Scientist: The surface our binder covers is a patch of helices and adjoining loops on a phage protein, or possibly one domain of it. The binder is a helical miniprotein of 64 residues.

Target sequence: MNEKFWLVLQYPLKSVKGNQRDEWLKNKVMEYLNISLSDAELGYVDGFDMGKCVSDPYKYVLNIFCVITDEQRSIALIKRVLREHRLDYTRIKIATMPFEDGETYTLKYTYKKGVTDFSL

Starting binder: MEPIDFIYEIYDQGKIDMPEYYLEVAERFKNMTPEEQEAFVEEEFDDDEDAQDFVRGLIKLVNQ

Predicted starting complex, target first:
């Protein structure tokens, strides 16, 4: 059974749109993840947004959205791809929810220990 | 010292990530005036003194 999930890979930003470095990061992450998820038959990158964090209007985030199957394998692949391409992997959160009938994202991975909350 | 050697040295020390981004920045600097280079540093790394210092070091290497 190949249950589908929404997955979000989240980066912190210092402003509502970030800077050119953040834009470069977004484009590379989306490109490499889309290729790698597709090649592994795990999913694809759906899109992104940037802006104020829903739960904290003083924080800004980049959200990269994927549609995936197999949460565990997809998360492991994402972490590996970021490291292999020397991309930012130390400031990430990864959260998922069921593709059908999902209402709330559940935090599945954070590089920084002690983090227990997640909000778009 | 070449820009690429400097970038990867600082990356290997764990002080920056995404060395390929800074390689692209170094190429862009070759076609900028000193005034444009400094404006880029101030606009892109506002409030990030460590990043500004690193990128200014890169400018010195590109302009030599």
């Amino acid at each position: 059974m190949n249950e589908k999930f929404w997955l979000v890979l989240q980066y912190p930003l210092k402003s509502v749109k970030g800077n050119q470095r953040d834009e470069w990061l977004k484009n590379k992450v989306m490109e490499y993840l889309n290729i790698s998820l597709s090649d592994a038959e795990l999913g694809y990158v759906d899109g992104f947004d940037m802006g104020k964090c829903v739960s904290d209007p003083y924080k800004y985030v980049l959200n990269i959205f994927c549609v995936i199957t197999d949460e565990q394998r997809s998360i492991a692949l994402i972490k590996r791809v970021l490291r292999e391409h020397r991309l930012d992997y130390t400031r990430i959160k990864i959260a998922t929810m069921p593709f059908e009938d999902g209402e709330t994202y559940t935090l599945k991975y954070t590089y920084k220990k002690g983090v227990t909350d997640f909000s778009l | 010292m070449e820009p690429i050697d400097f970038i990867y040295e600082i990356y290997d020390q764990g002080k920056i990530d995404m060395p390929e981004y800074y390689l692209e920045v170094a190429e862009r600097f070759k076609n900028m005036t000193p005034e444009e280079q400094e404006a880029f540093v101030e606009e892109e790394f506002d409030d990030d003194e460590d990043a500004q210092d690193f990128v200014r070091g890169l400018i010195k290497l590109v302009n030599q």

What does that surface offer?

Colleague: One stretch of the target presents N19, Q20, R21, W24 and L25, and another presents R86, L87 and D88, mixing hydrophobic side chains with polar and charged ones. All structures and binding effects here are computed, not measured. Each design makes substitutions in the best binder so far, the template, and is compared with it.

Scientist: What happens with Y11->W and Y21->I?

Colleague: The design ranks lower. In the template, binder Y11 rests against target R86, and binder Y21 against target R21 and W24. The variant has no reliable placement, so its contacts are unknown, and neither substitution can be singled out.

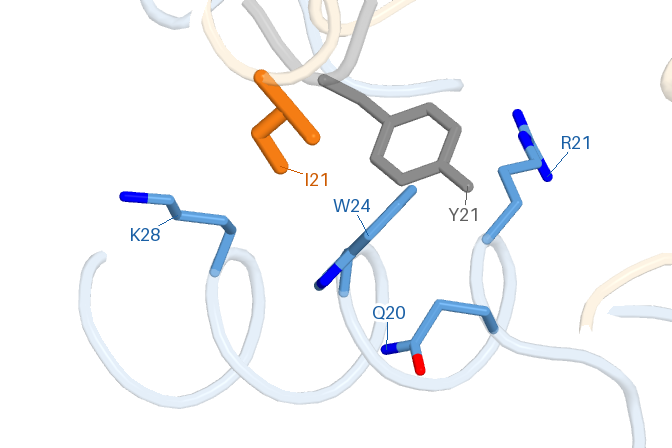
Y21->I is shown near target Q20, R21, W24 and K28, with the old side chain gray, the new one orange and target residues blue. In every panel, a dashed line is a polar contact in that particular model; the text goes by what most predictions agree on, which may be fewer bonds.

Scientist: And E24->D with E44->R?

Colleague: A large predicted loss. Binder E24 hydrogen-bonds to target W24, and binder E44 to target N19 and the backbone of Q20. The new arrangement is uncertain, but aspartate may fall short of its partner, or arginine may be unwelcome near target R21.

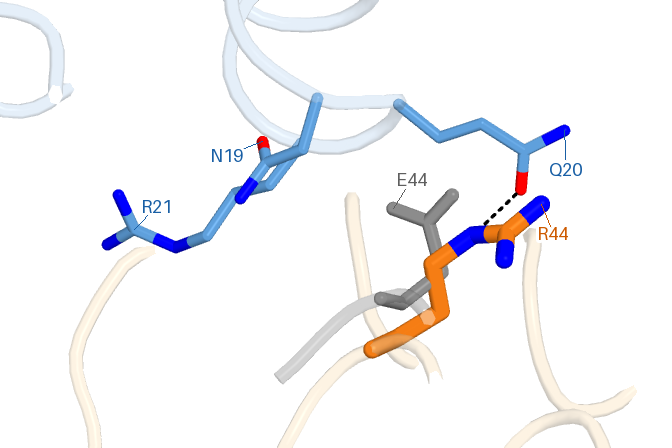
E44->R is shown with target N19, Q20 and R21.

Scientist: What about D12->R and D17->S?

Colleague: Computed binding goes down sharply. Binder D12 has no consistent contact, while binder D17 forms a salt bridge with target R21 and sits near the like-charged target D88. The variant cannot be placed with confidence. Both substitutions make the binder less negative, which may suit this arginine-bearing patch poorly.

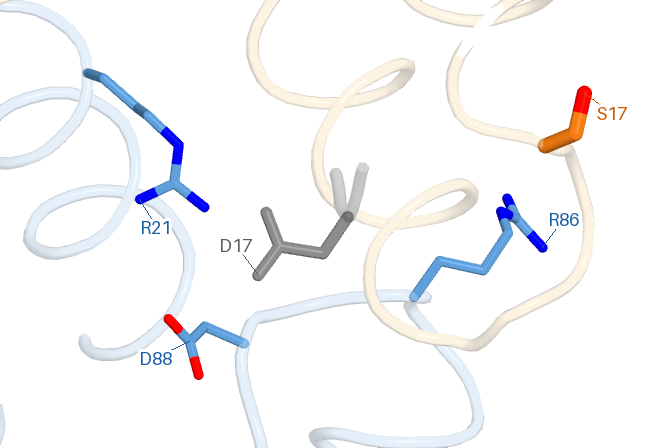
D17->S is laid onto the template's pose beside target R21, R86 and D88.

Scientist: How do P19->E and E44->L fare?

Colleague: They rank far lower. Binder P19 normally lies against target R86, and leucine cannot make the side-chain hydrogen bond from binder E44 to the backbone of target Q20. Either could matter, as no dependable binding geometry emerges.

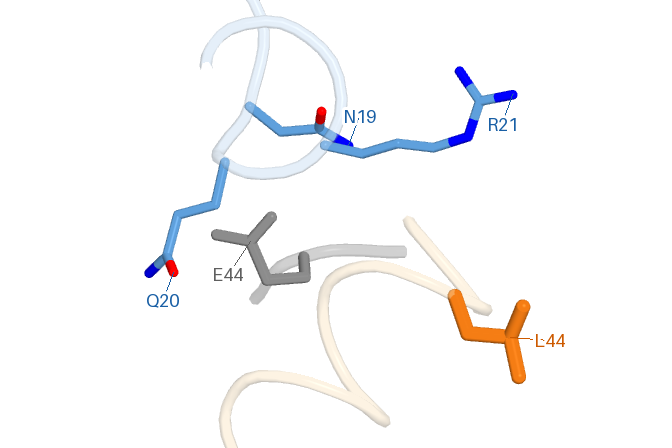
E44->L is overlaid on the template's pose with target N19, Q20 and R21.

Scientist: What does P19->Y do alone?

Colleague: It is predicted to bind much more weakly. Where tyrosine would sit is unresolved. Proline's compact ring, at the start of the binder's second helix, may fit target R86 in a way a large aromatic cannot.

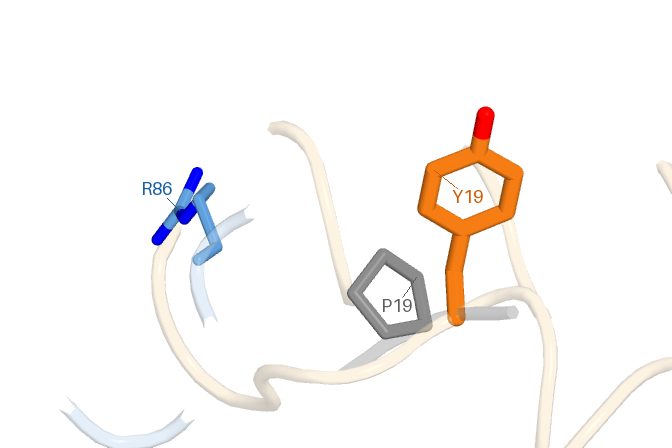
P19->Y is shown beside target R86.

Scientist: And D17->Q with A51->L?

Colleague: A large predicted gain, and this becomes the template. Binder Q17 gives up the salt bridge to target R21 and settles against target D88, plausibly relieving charge repulsion. In the fourth helix, binder L51 grazes target R21, where alanine had no steady contact. Target R21 also gains hydrogen bonds from binder Y22 and, at its backbone, from binder E44. The credit belongs to the pair of substitutions.

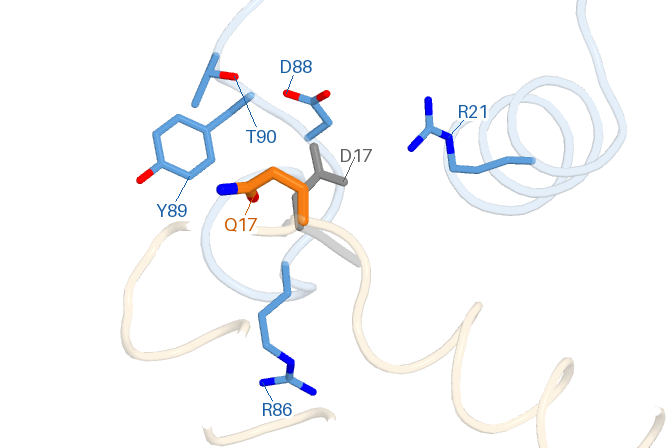
D17->Q is shown among target R21, R86, D88, Y89 and T90.

Scientist: What about M18->V?

Colleague: Computed binding goes down. From its loop, binder M18 reaches target R21, W24, L25, L87 and D88, and its backbone hydrogen-bonds to that of target R86. Valine loses that bond and the contacts with L25 and D88. It seems too short for the site, although binder Y8 now meets target R86 and binder Y21 meets target Q20.

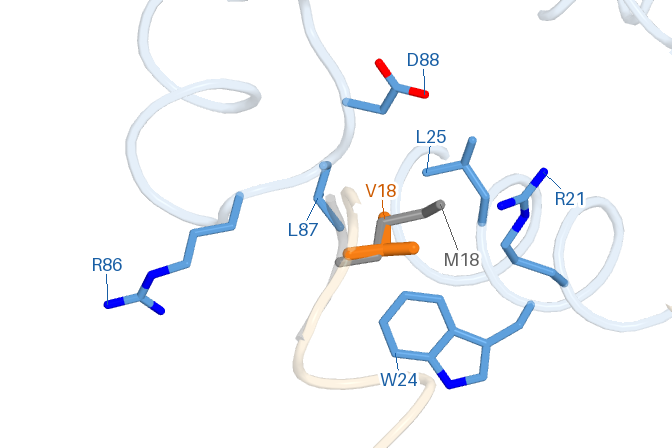
M18->V is shown with target R21, W24, L25, R86, L87 and D88.

Scientist: How does Y11->R do?

Colleague: It ranks far lower. The tyrosine in the binder's first helix lies against target R86, so arginine might bring two positive charges together. That is an inference, since the variant finds no convincing position.

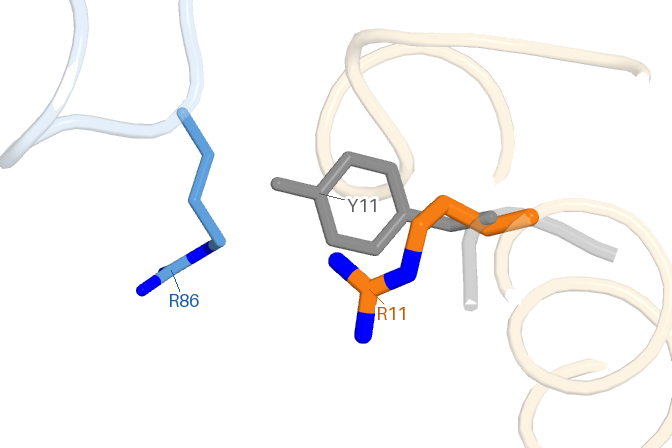
Y11->R is shown beside target R86.

Scientist: And P19->A?

Colleague: The predicted loss is large. Alanine only brushes target R86, and added contact between that arginine and binder Y8 does not compensate. With both smaller and larger replacements ranking lower, proline's particular shape or backbone rigidity probably matters.

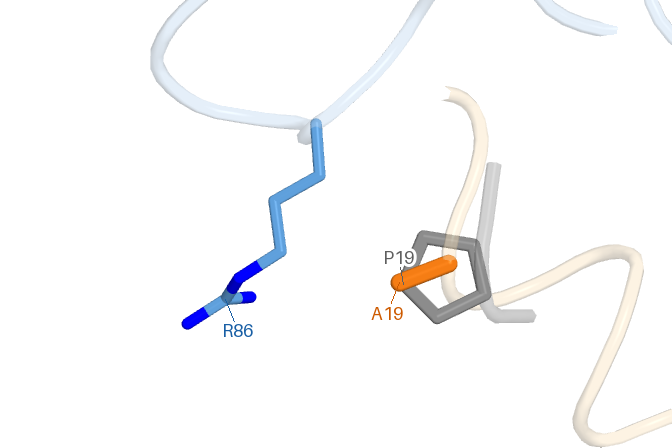
P19->A is shown next to target R86.

Scientist: What comes of E24->F with F40->T?

Colleague: Computed binding goes down a long way. Binder F24 still touches target W24 but cannot hydrogen-bond to it, and binder T40 loses phenylalanine's light contact with target Q20. Binder Y22 also loses its bond to target R21, and binder E44 lets go of target N19. The two substitutions' shares cannot be separated.

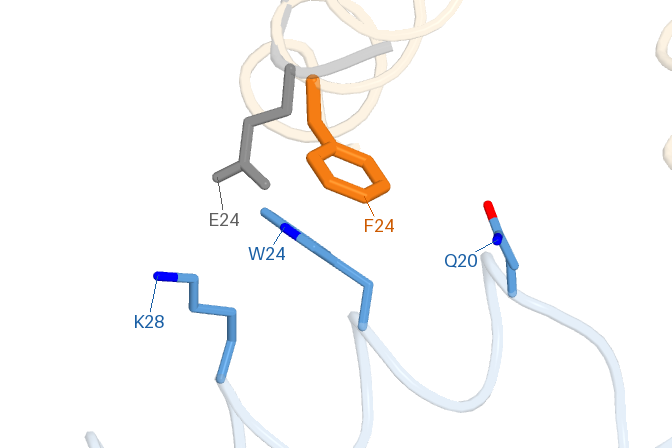
E24->F is shown with target Q20, W24 and K28.

Scientist: What about R28->Q?

Colleague: It is predicted to bind more tightly and joins the template. Both side chains hydrogen-bond from the binder's second helix to target Q20. Binder Y21 and F40 now also press against Q20, while binder E44 loses its packing with target N19 and its bond to the backbone of target R21. The smaller, neutral glutamine may let its neighbours close around Q20.

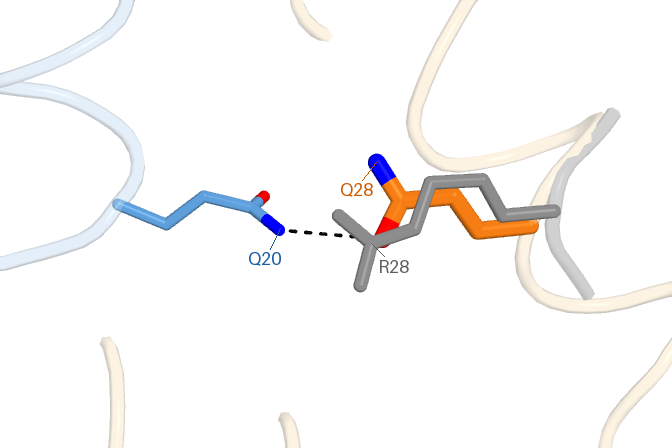
R28->Q is shown beside target Q20.

Scientist: And F40->T with D47->Y?

Colleague: That design ranks far lower. Binder Y47, in a loop, leans on target K14, which aspartate hardly reached, but binder T40 loses contact with target Q20. Both designs containing T40 fare poorly, which casts suspicion on it without isolating it.

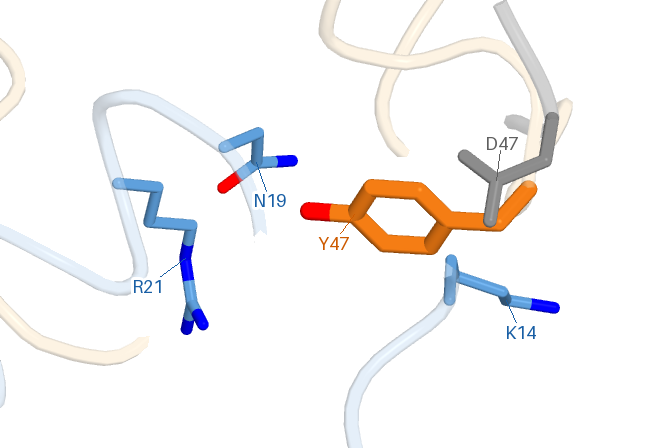
D47->Y is shown with target K14, N19 and R21.

Scientist: What does Y11->Q do?

Colleague: It is predicted to bind more weakly. Glutamine scarcely reaches target R86, and the salt bridge from binder E20 to R86 disappears. Tyrosine's flat ring may hold the arginine in position for that pairing.

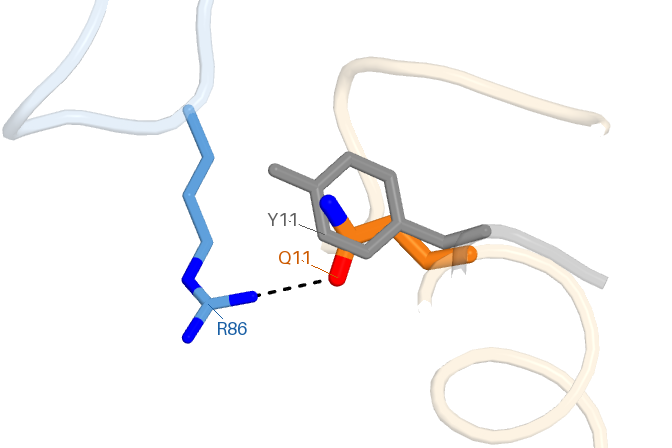
Y11->Q is shown next to target R86.

Scientist: How about D46->P and G57->R?

Colleague: Computed binding goes up, and both enter the template. Binder P46 gives up aspartate's salt bridge to target K14, and binder position 57 has no steady contact before or after. Binder F45, however, now rests on target R21. Proline may shape the loop to favor this, but the contacts do not establish which substitution helps.

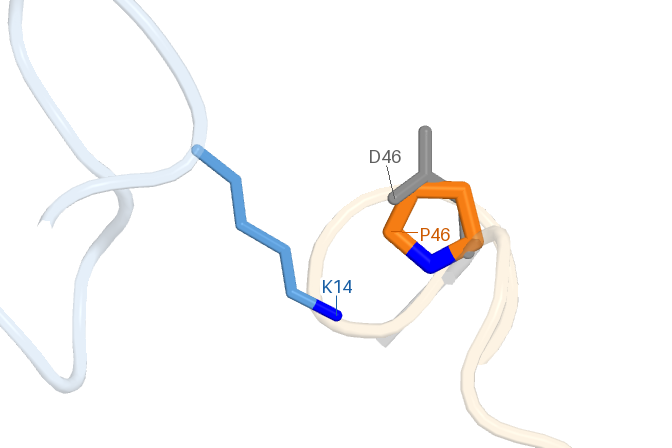
D46->P is shown with target K14.

Scientist: And Q28->A with F45->Q?

Colleague: A predicted loss. Binder Q28 only skims target Q20 in this template, and alanine loses even that. Binder Q45 trades the ring's packing on target R21 for faint contact with target N19 and R21. Binder E44 regains its bond to the R21 backbone, but target Q20 loses a hydrogen bond from binder Y21 and packing from binder F40. Looser contact at either spot could be responsible.

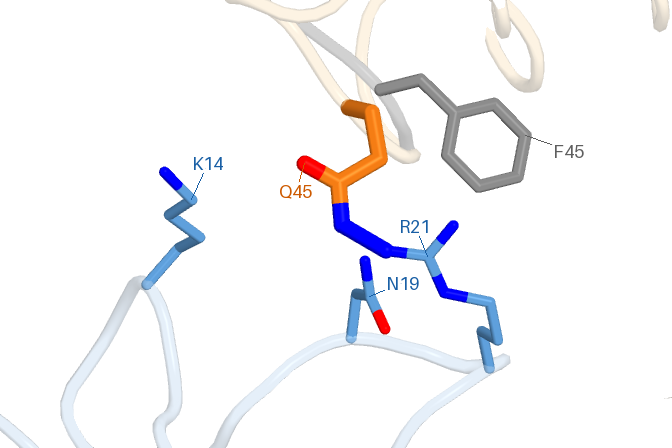
F45->Q is shown with target K14, N19 and R21.

Scientist: What happens with K15->L and M18->Q?

Colleague: The design ranks lower. Binder loop position 15 has no steady contact either way. Binder Q18 keeps most of methionine's contacts, including the backbone bond, but loses target R21. A polar amide may also suit target W24, L25 and L87 less well, though an effect of binder L15 cannot be excluded.

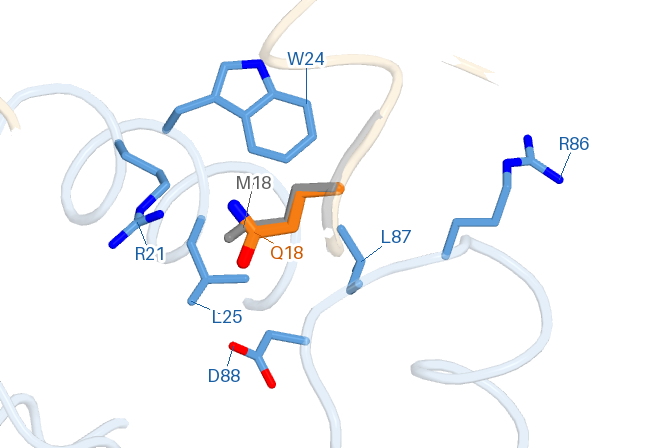
M18->Q is shown among target R21, W24, L25, R86, L87 and D88.

Scientist: What about F40->Y?

Colleague: Computed binding is about the same, so the template stays. Tyrosine touches target Q20 more lightly than phenylalanine, suggesting that either ring serves at this spot in the binder's third helix.

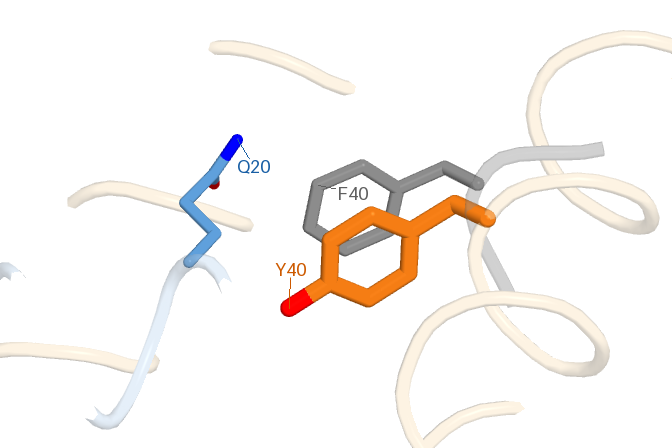
F40->Y is shown beside target Q20.

Scientist: And Y8->Q?

Colleague: It ranks about level and is not carried forward. In the first helix, binder Q8 replaces a glancing contact with a hydrogen bond to target R86. Such a bond may gain little over the bonds both groups could make with water.

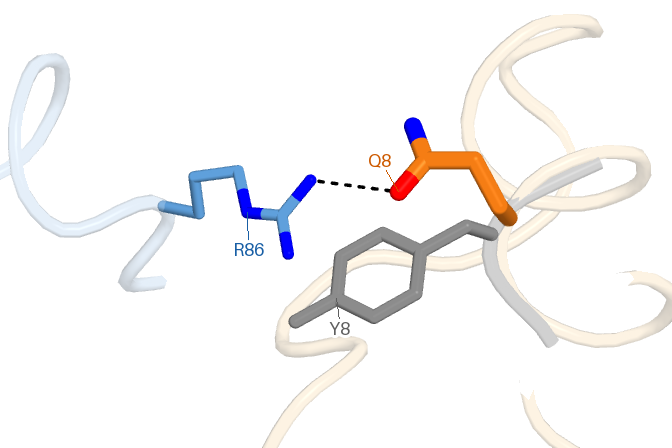
Y8->Q is shown next to target R86.

Scientist: Which design is best overall?

Colleague: The template carrying D17->Q, R28->Q, D46->P, A51->L and G57->R. It ranks far higher than the start, and its interface is predicted with confidence.

Final binder: MEPIDFIYEIYDQGKIQMPEYYLEVAEQFKNMTPEEQEAFVEEEFPDDEDLQDFVRRLIKLVNQ

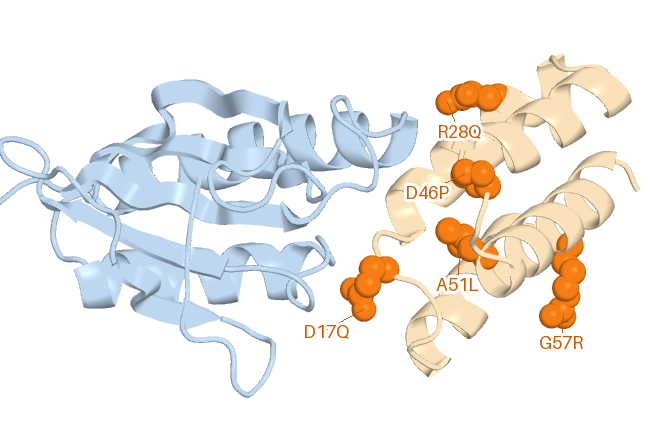
The whole final complex shows the target in pale blue and the binder in pale orange, with side chains that differ from the start as orange spheres.

Scientist: So what does this target want from a binder?

Colleague: The predictions favor a long, flexible hydrophobic side chain, binder M18, reaching among target W24, L25 and L87. They favor surrounding target R86 with an aromatic ring, a proline and an acid: binder Y11, P19 and E20. Around target Q20 and R21, they favor the aromatic binder residues Y21, Y22, F40 and F45, with binder E24 and E44 supplying hydrogen bonds to target W24, N19 and Q20. Much of that rests on paired substitutions or contacts alone. Neutral glutamine is preferred to arginine at binder position 28 and, together with binder L51, to aspartate at position 17 beside target D88.

They disfavor shortening binder M18, replacing binder P19, or putting arginine or glutamine at binder position 11. Less certainly, they disfavor removing the binder's rings at 21, 40 and 45 or its glutamates at 24 and 44. Salt bridges need not all be kept, since designs that give one up can rank higher when other contacts form.